Interviewer: The target is a MarR family transcriptional regulator from Parvularculaceae.

Target sequence: MGDLTETALKDPLECFLGYQLRRVSAASMAQLTNSLARENFSPVAATVLLMIKANPGETQARIGRALAIKRANIAPLIAKLENEGLVTKTASDGRSYGLICTAQGKATARRIKKIMADHEECAFNTLRPDEQDRLLRLLAKARRQIAGERDS

Starting binder: MSIRKKIALVIALWYQGKEEEGEKLRDEVVRELVEAGDQEGMKRLRKREMDYADDKDEAYEEAKRILSE

Predicted starting complex, target first:
């Protein structure tokens, strides 16, 4: 953040990690939302579909907990995916059902994953690949600490 | 062992449940790539890891093929 003009605003939170993380996330998410709009997907719906593909047979409740999405918010997303023929229910023990991708759901997930991969490359190409690797590992380390404190 | 084979071995170790051995080797691979300035090698490592996250069985089969070269 260089000095621009005499009209440039001072940023009192420039050295705060949480603030910078929020800024990066907000900018990246805005771009991703636009890219996914071509498939009529939100980032949240895309994440849910990819989670189901990677974890075949898992329940809505487990996926929702893993994504920190409340039941009231994830149930309509799952219903929509099912109605569009992307996800279907599997046999269960009679109390709950598992979720799997259909063939159409897998094809859609591949297209969405490509959109997300292209976005990743475009959004972060000012960082060298080794810098990206180090950032990913530092973020994972930070998440373990924050998650651990909340669970205690 | 070549960097290509070391990356394949990382994948194979993770697949076999030898996570600490795999992580130790991965750290060595990253050090070698950074020391050499091999940014394309870093991209290759990340792609193999993304492939593993997407389909572990397929990634392991490819890793075995590379290791047998």
């Amino acid at each position: 953040m260089g000095d621009l003009t005499e009209t440039a605003l001072k940023d009192p939170l420039e050295c705060f990690l949480g603030y910078q993380l929020r800024r990066v996330s907000a900018a990246s998410m805005a771009q991703l939302t636009n890219s996914l709009a071509r498939e009529n997907f939100s980032p949240v719906a895309a994440t849910v579909l990819l989670m189901i593909k990677a974890n075949p047979g898992e329940t809505q409740a487990r996926i929702g907990r893993a994504l920190a999405i409340k039941r009231a918010n994830i149930a309509p997303l799952i219903a929509k995916l099912e109605n569009e023929g992307l996800v279907t229910k599997t046999a269960s023990d009679g109390r709950s059902y598992g979720l799997i991708c259909t063939a159409q759901g897998k094809a859609t997930a591949r297209r969405i994953k490509k959109i997300m991969a292209d976005h990743e490359e475009c959004a972060f190409n000012t960082l060298r690949p080794d810098e990206q690797d180090r950032l990913l590992r530092l973020l994972a380390k930070a998440r373990r600490q924050i998650a651990g404190e909340r669970d205690s | 062992m070549s960097i290509r084979k070391k990356i394949a071995l990382v994948i194979a170790l993770w697949y076999q449940g030898k996570e600490e051995e795999g992580e130790k080797l991965r750290d060595e691979v990253v050090r070698e790539l950074v020391e050499a300035g091999d940014q394309e090698g870093m991209k290759r490592l990340r792609k193999r890891e993304m492939d593993y996250a997407d389909d572990k069985d397929e990634a392991y089969e490819e890793a075995k093929r590379i290791l047998s070269e």

Designer: Every structure and binding effect discussed here is predicted by computation, not measured.

Interviewer: The first trial changes the binder's aspartate 54 to tyrosine. What does the aspartate touch?

Designer: From helix 3, it forms salt bridges with the target's Lys53 and Lys113. The change brings a large predicted gain and becomes the parent. Tyr54 lies against the target's Leu50, Lys53, Ala109, Arg110 and Lys113, and hydrogen-bonds to the Arg110 backbone. The ring probably suits the long hydrocarbon stems of those basic residues. The binder's Met50, Asp55 and Glu58 also pick up the target's Glu120, Lys53 and Arg110, respectively.

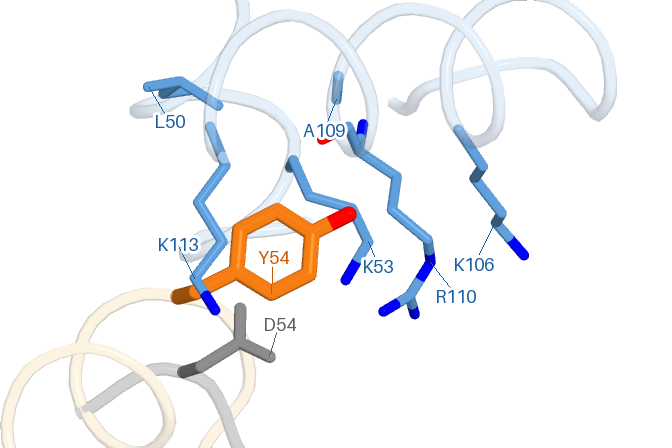
Aspartate 54 to tyrosine, with the old side chain gray, the new one orange, and target residues including Leu50, Lys53, Arg110 and Lys113 blue. Throughout, dashed lines are the polar contacts of just the one model drawn; only those that persist from model to model count as bonds in the text.

Interviewer: What about aspartate 51 to proline, in the same helix?

Designer: Asp51 pairs with the target's Lys113. The variant is predicted to bind far more weakly, with no reliable placement on the target. Proline removes the charge and probably disrupts the helix too.

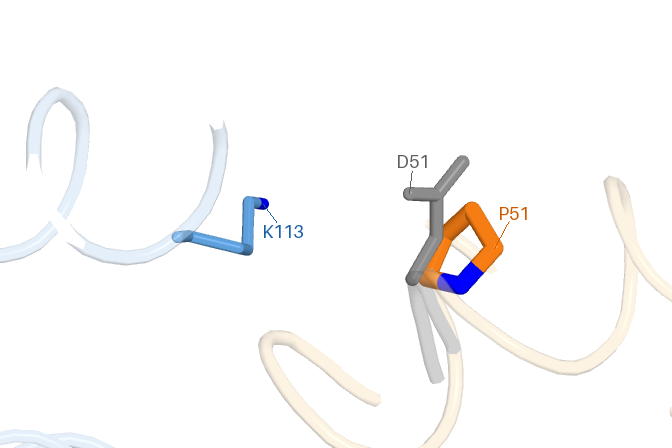
Aspartate 51 to proline, beside the target's Lys113.

Interviewer: And methionine 42 to asparagine?

Designer: Met42, also in helix 3, rests on the target's Pro129, Asp130 and Asp133. This is a large predicted loss, leaving the binding arrangement uncertain. A short polar side chain likely cannot cover that patch.

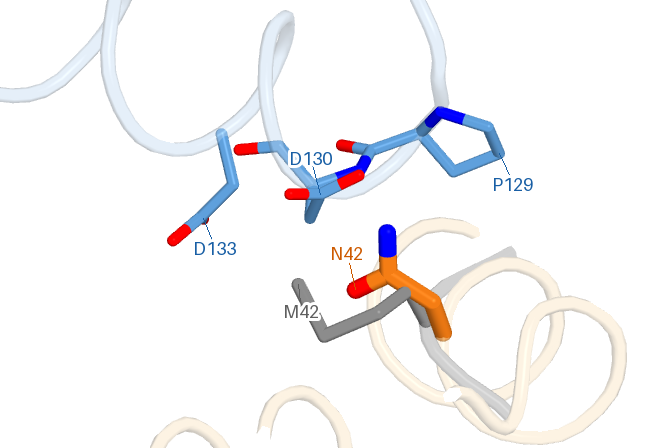
Methionine 42 to asparagine, overlaid on the parent's pose by the target's Pro129, Asp130 and Asp133.

Interviewer: How does the binder fare with arginine 26 to methionine, glutamine 39 to glycine and aspartate 51 to glutamate?

Designer: Arg26, in helix 2, pairs with the target's Asp133, and Asp51 with its Lys113. Gln39, in helix 3, touches the target's Arg128, Pro129 and Asp130, hydrogen-bonding to the last. The combination comes out far behind in the prediction, without a dependable pose. Losing a charge pair and hydrogen bonds could explain that, but the changes cannot be separated.

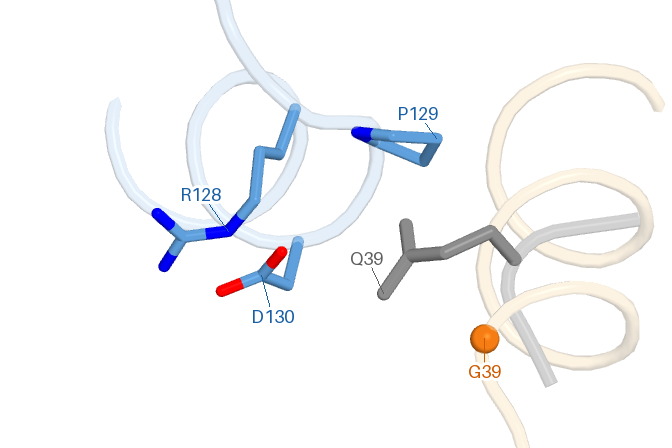
Glutamine 39 to glycine, near the target's Arg128, Pro129 and Asp130.

Interviewer: Take arginine 46 to leucine with alanine 53 to histidine.

Designer: Both sit in helix 3. Arg46 forms a salt bridge with the target's Glu120, hydrogen-bonds to its Gln132 and leans on its Leu136, while Ala53 grazes the target's Ala54. The pair is predicted to bind more weakly. Leu46 settles on Pro129 and Asp133 instead, and His53 remains peripheral. The binder's Met50 shifts from the target's Glu120 to Lys113 and Ala117, and the binder's Asp27 loses the target's Arg137. I suspect the missing arginine, though it is not changed alone.

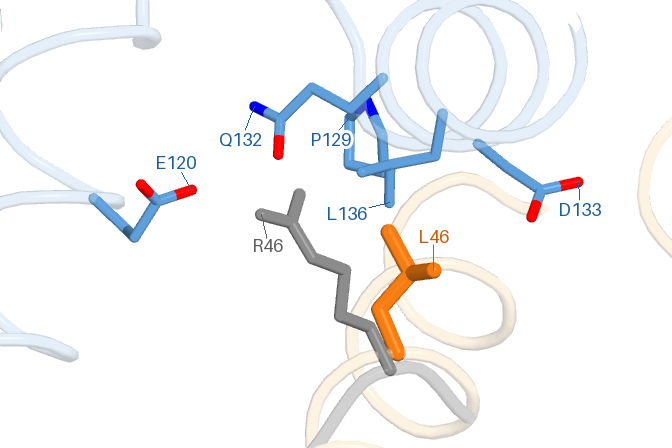
Arginine 46 to leucine, among the target's Glu120, Pro129, Gln132, Asp133 and Leu136.

Interviewer: What does arginine 26 to leucine do by itself?

Designer: Arg26 pairs with the target's Asp133 while sitting near the like-charged Arg137. The result is a large predicted loss, with no trustworthy pose. The salt bridge apparently outweighs any repulsion.

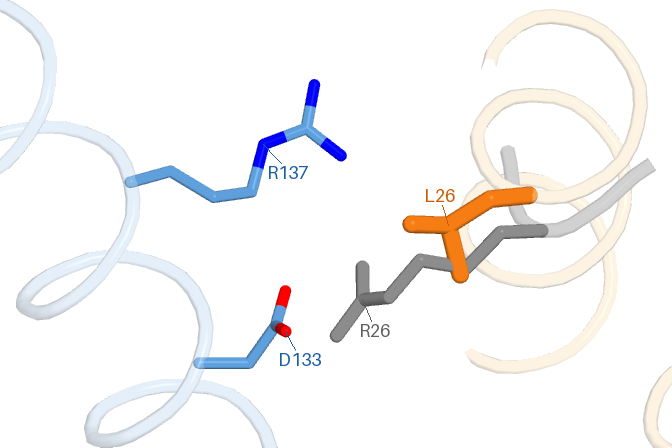
Arginine 26 to leucine, beside the target's Asp133 and Arg137.

Interviewer: And next door, aspartate 27 to glutamate?

Designer: Asp27 has a salt bridge to the target's Arg137. Predicted binding is about the same, so the parent stays. Glu27 only brushes Arg137, suggesting that this bridge contributes little.

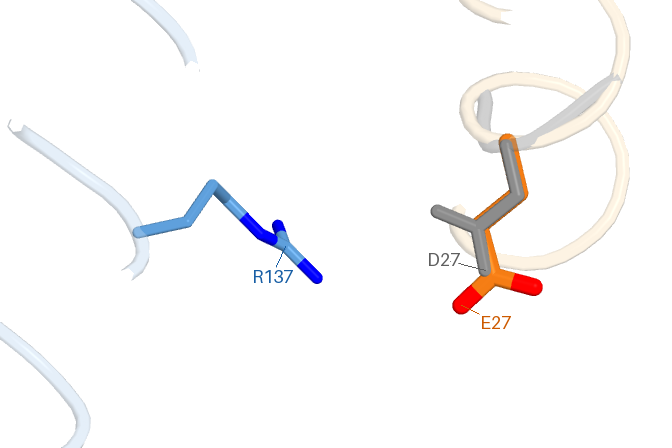
Aspartate 27 to glutamate, by the target's Arg137.

Interviewer: Now aspartate 51 to threonine with glutamate 58 to serine?

Designer: Asp51 pairs with the target's Lys113, and Glu58, in helix 4, with its Arg110. The variant falls far behind in the prediction and cannot be placed with confidence. Removing both acids from this basic patch is the likely cause, with each one's share unknown.

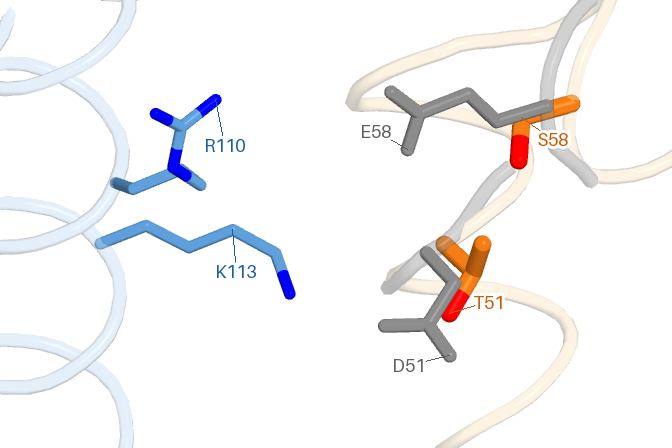
Aspartate 51 to threonine and glutamate 58 to serine, with the target's Arg110 and Lys113.

Interviewer: Consider arginine 26 to glutamine, valine 30 to arginine and aspartate 51 to glutamate.

Designer: Arg26 pairs with the target's Asp133, which Val30 in helix 2 just reaches, and Asp51 pairs with the target's Lys113. Together they give a predicted loss. Gln26 makes no lasting contact, but Arg30 takes over Asp133, pressing against the like-charged Arg137, and Glu51 keeps Lys113. The binder's Asp27 and Met50 lose their partners. The relocated arginine may be only a partial substitute.

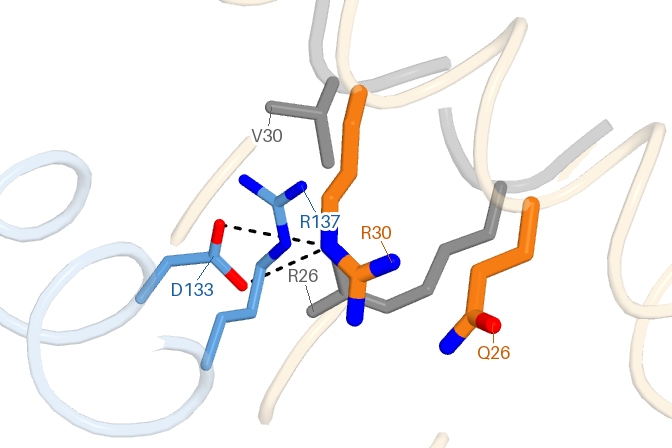
Valine 30 to arginine and arginine 26 to glutamine, near the target's Asp133 and Arg137.

Interviewer: What happens with valine 34 to leucine and methionine 42 to phenylalanine?

Designer: Val34, in helix 2, skims the target's Asp130, and Met42 covers the target's Pro129, Asp130 and Asp133. This design is predicted to bind more tightly and becomes the parent. Leu34 now sits against Asp130 and Phe42 keeps methionine's partners, though the binder's Asp27 bridge disappears. Larger hydrophobic side chains probably fill the space better, but either change could be responsible.

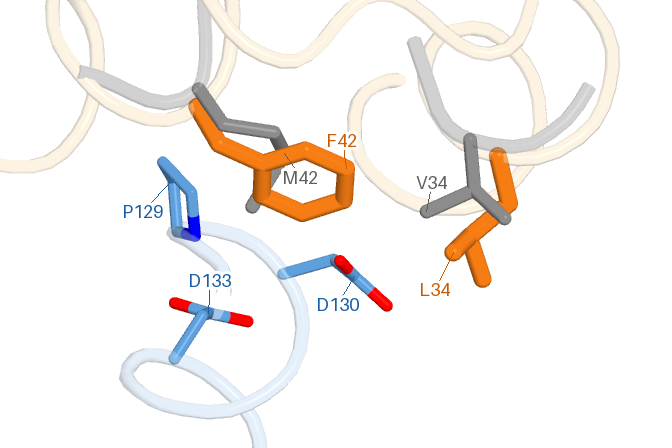
Methionine 42 to phenylalanine and valine 34 to leucine, at the target's Pro129, Asp130 and Asp133.

Interviewer: How about glutamine 39 to asparagine, methionine 50 to tryptophan and aspartate 55 to tryptophan?

Designer: Gln39 hydrogen-bonds to the target's Asp130, Met50 in helix 3 rests on its Glu120, and Asp55, in a loop, pairs with its Lys53. The predicted loss is large, and no convincing pose emerges. Shortened reach, crowding and the lost charge are all possible causes.

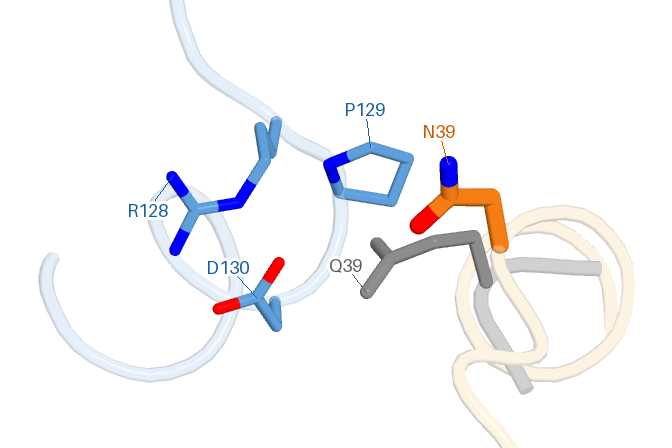
Glutamine 39 to asparagine, near the target's Arg128, Pro129 and Asp130.

Interviewer: And phenylalanine 42 to lysine with arginine 46 to methionine?

Designer: Phe42 covers the target's Pro129, Asp130 and Asp133, and Arg46 reaches its Glu120, Gln132 and Leu136. The variant is predicted to bind much more weakly, its position unresolved. Lysine might seem suited to the aspartates, but the pair probably sacrifices both hydrophobic cover and arginine's polar bonds.

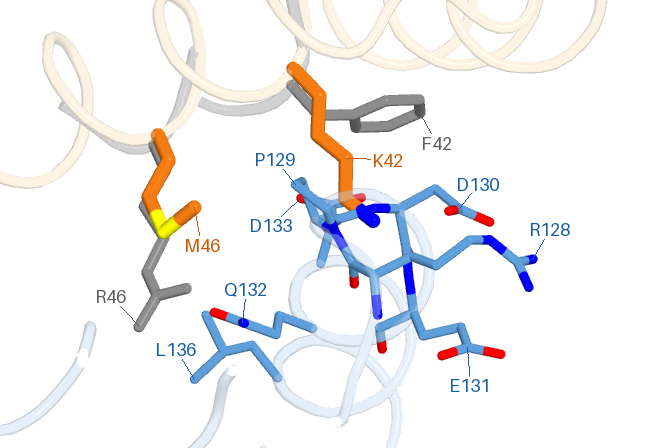
Arginine 46 to methionine and phenylalanine 42 to lysine, overlaid on the parent's pose by target residues including Pro129, Gln132, Asp133 and Leu136.

Interviewer: What of leucine 33 to methionine, arginine 48 to glutamine and leucine 67 to methionine?

Designer: They sit in helices 2, 3 and 4, and none has a stable contact with the target. The trio comes out ahead in the prediction and becomes the parent. The new residues make no lasting contacts either, so the interface does not explain the gain.

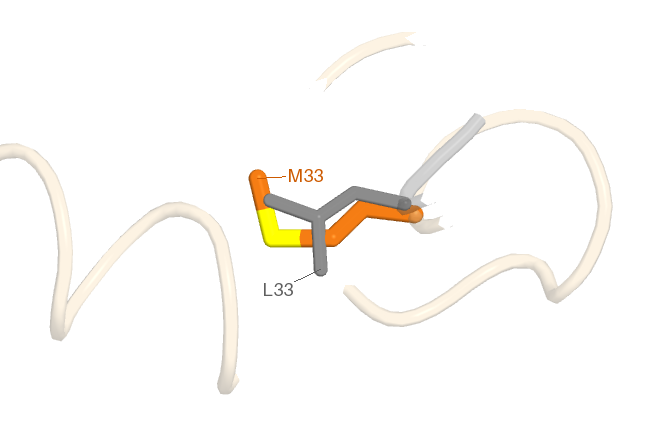
Leucine 33 to methionine, with no target residue close enough to draw.

Interviewer: Then glutamate 23 to aspartate, leucine 34 to phenylalanine and alanine 53 to threonine?

Designer: Glu23, in helix 2, pairs with the target's Arg137, Leu34 rests on its Asp130, and Ala53 grazes its Ala54. This is a predicted loss. Asp23 loses the bridge, Phe34 hardly meets Asp130, and Thr53 stays marginal. A shorter acid or an ill-fitting ring could account for it.

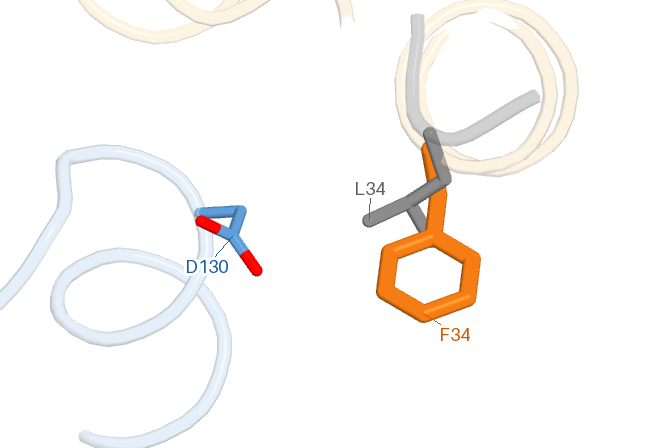
Leucine 34 to phenylalanine, beside the target's Asp130.

Interviewer: What does tyrosine 54 to lysine do?

Designer: Tyr54 lies among the target's Leu50, Lys53, Ala109, Arg110 and Lys113. The variant comes out far behind in the prediction. Lys54 merely brushes the target's Ala54 and Lys113, and the binder's Asp51, Asp55 and Glu58 all lose their salt bridges. The ring likely anchors this region, and a positive charge is probably repelled here.

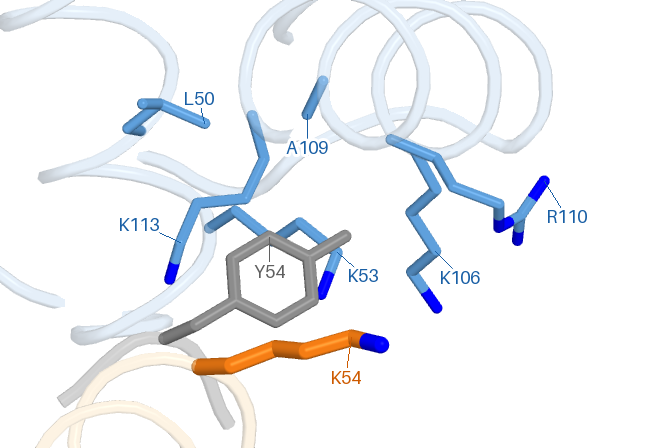
Tyrosine 54 to lysine, among target residues including Leu50, Lys53, Arg110 and Lys113.

Interviewer: And lysine 24 to arginine?

Designer: Lys24, in helix 2, has no persistent target contact. The prediction is essentially unchanged, and the parent stays. Arg24 also remains clear of the target, which probably explains why.

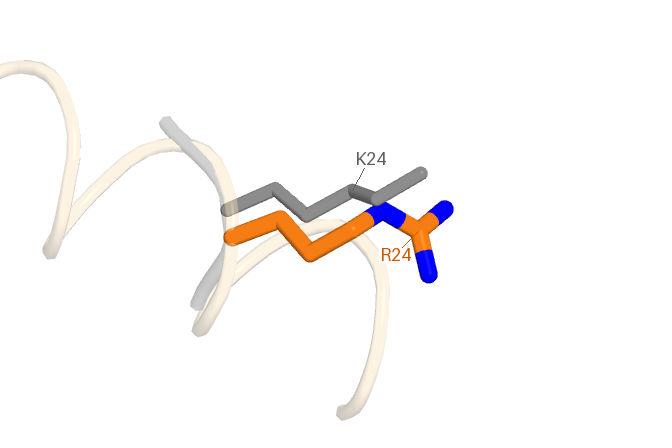
Lysine 24 to arginine, with no target residue near enough to draw.

Interviewer: What about lysine 64 to glutamine?

Designer: Lys64, in helix 4, makes no regular contact with the target. The variant comes out level in the prediction and is not kept. Gln64 finds no partner either, so this charge seems unimportant.

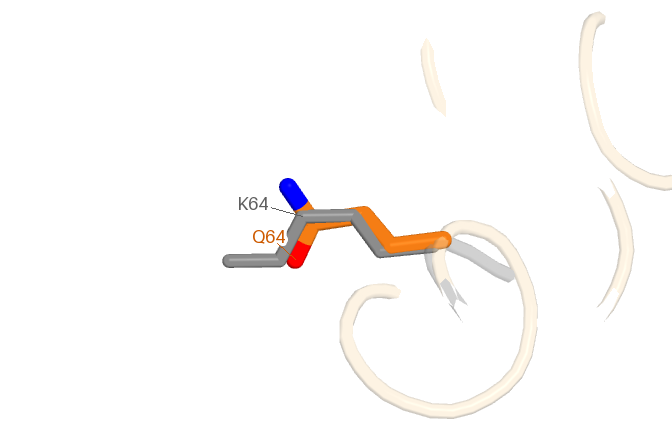
Lysine 64 to glutamine, with no target residue within drawing range.

Interviewer: Which design is best overall?

Designer: The one carrying Met33, Leu34, Phe42, Gln48, Tyr54 and Met67. It is predicted to bind far more tightly than the start, with a confidently modelled interface.

Final binder: MSIRKKIALVIALWYQGKEEEGEKLRDEVVREMLEAGDQEGFKRLRKQEMDYAYDKDEAYEEAKRIMSE

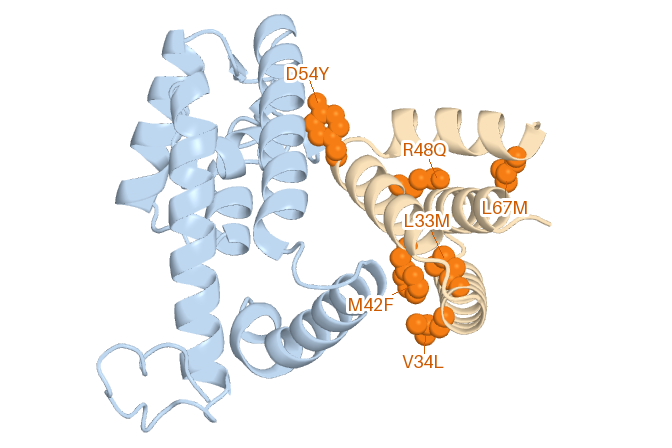
The final complex, with the target pale blue, the binder pale orange and side chains that differ from the start as orange spheres.

Interviewer: So what does this target want from a binder?

Designer: The predictions favor two hydrophobic anchors surrounded by complementary charges. One is tyrosine at binder position 54, against the target's Leu50, Lys53, Ala109, Arg110 and Lys113, with acids at 51, 55 and 58 to meet those basic residues. The other is phenylalanine or methionine at 42, over the target's Pro129, Asp130 and Asp133, with leucine at 34 alongside. Arginine at 26 is favored for the target's Asp133.

On evidence from combined changes only, the predictions also favor keeping the binder's Arg46 for the target's Glu120 and Gln132, Gln39 for Asp130, Met50 for Glu120, and Glu23 for Arg137. They argue against lysine at 54, proline at 51, a small polar residue at 42, and trading either interface arginine for a hydrophobic side chain.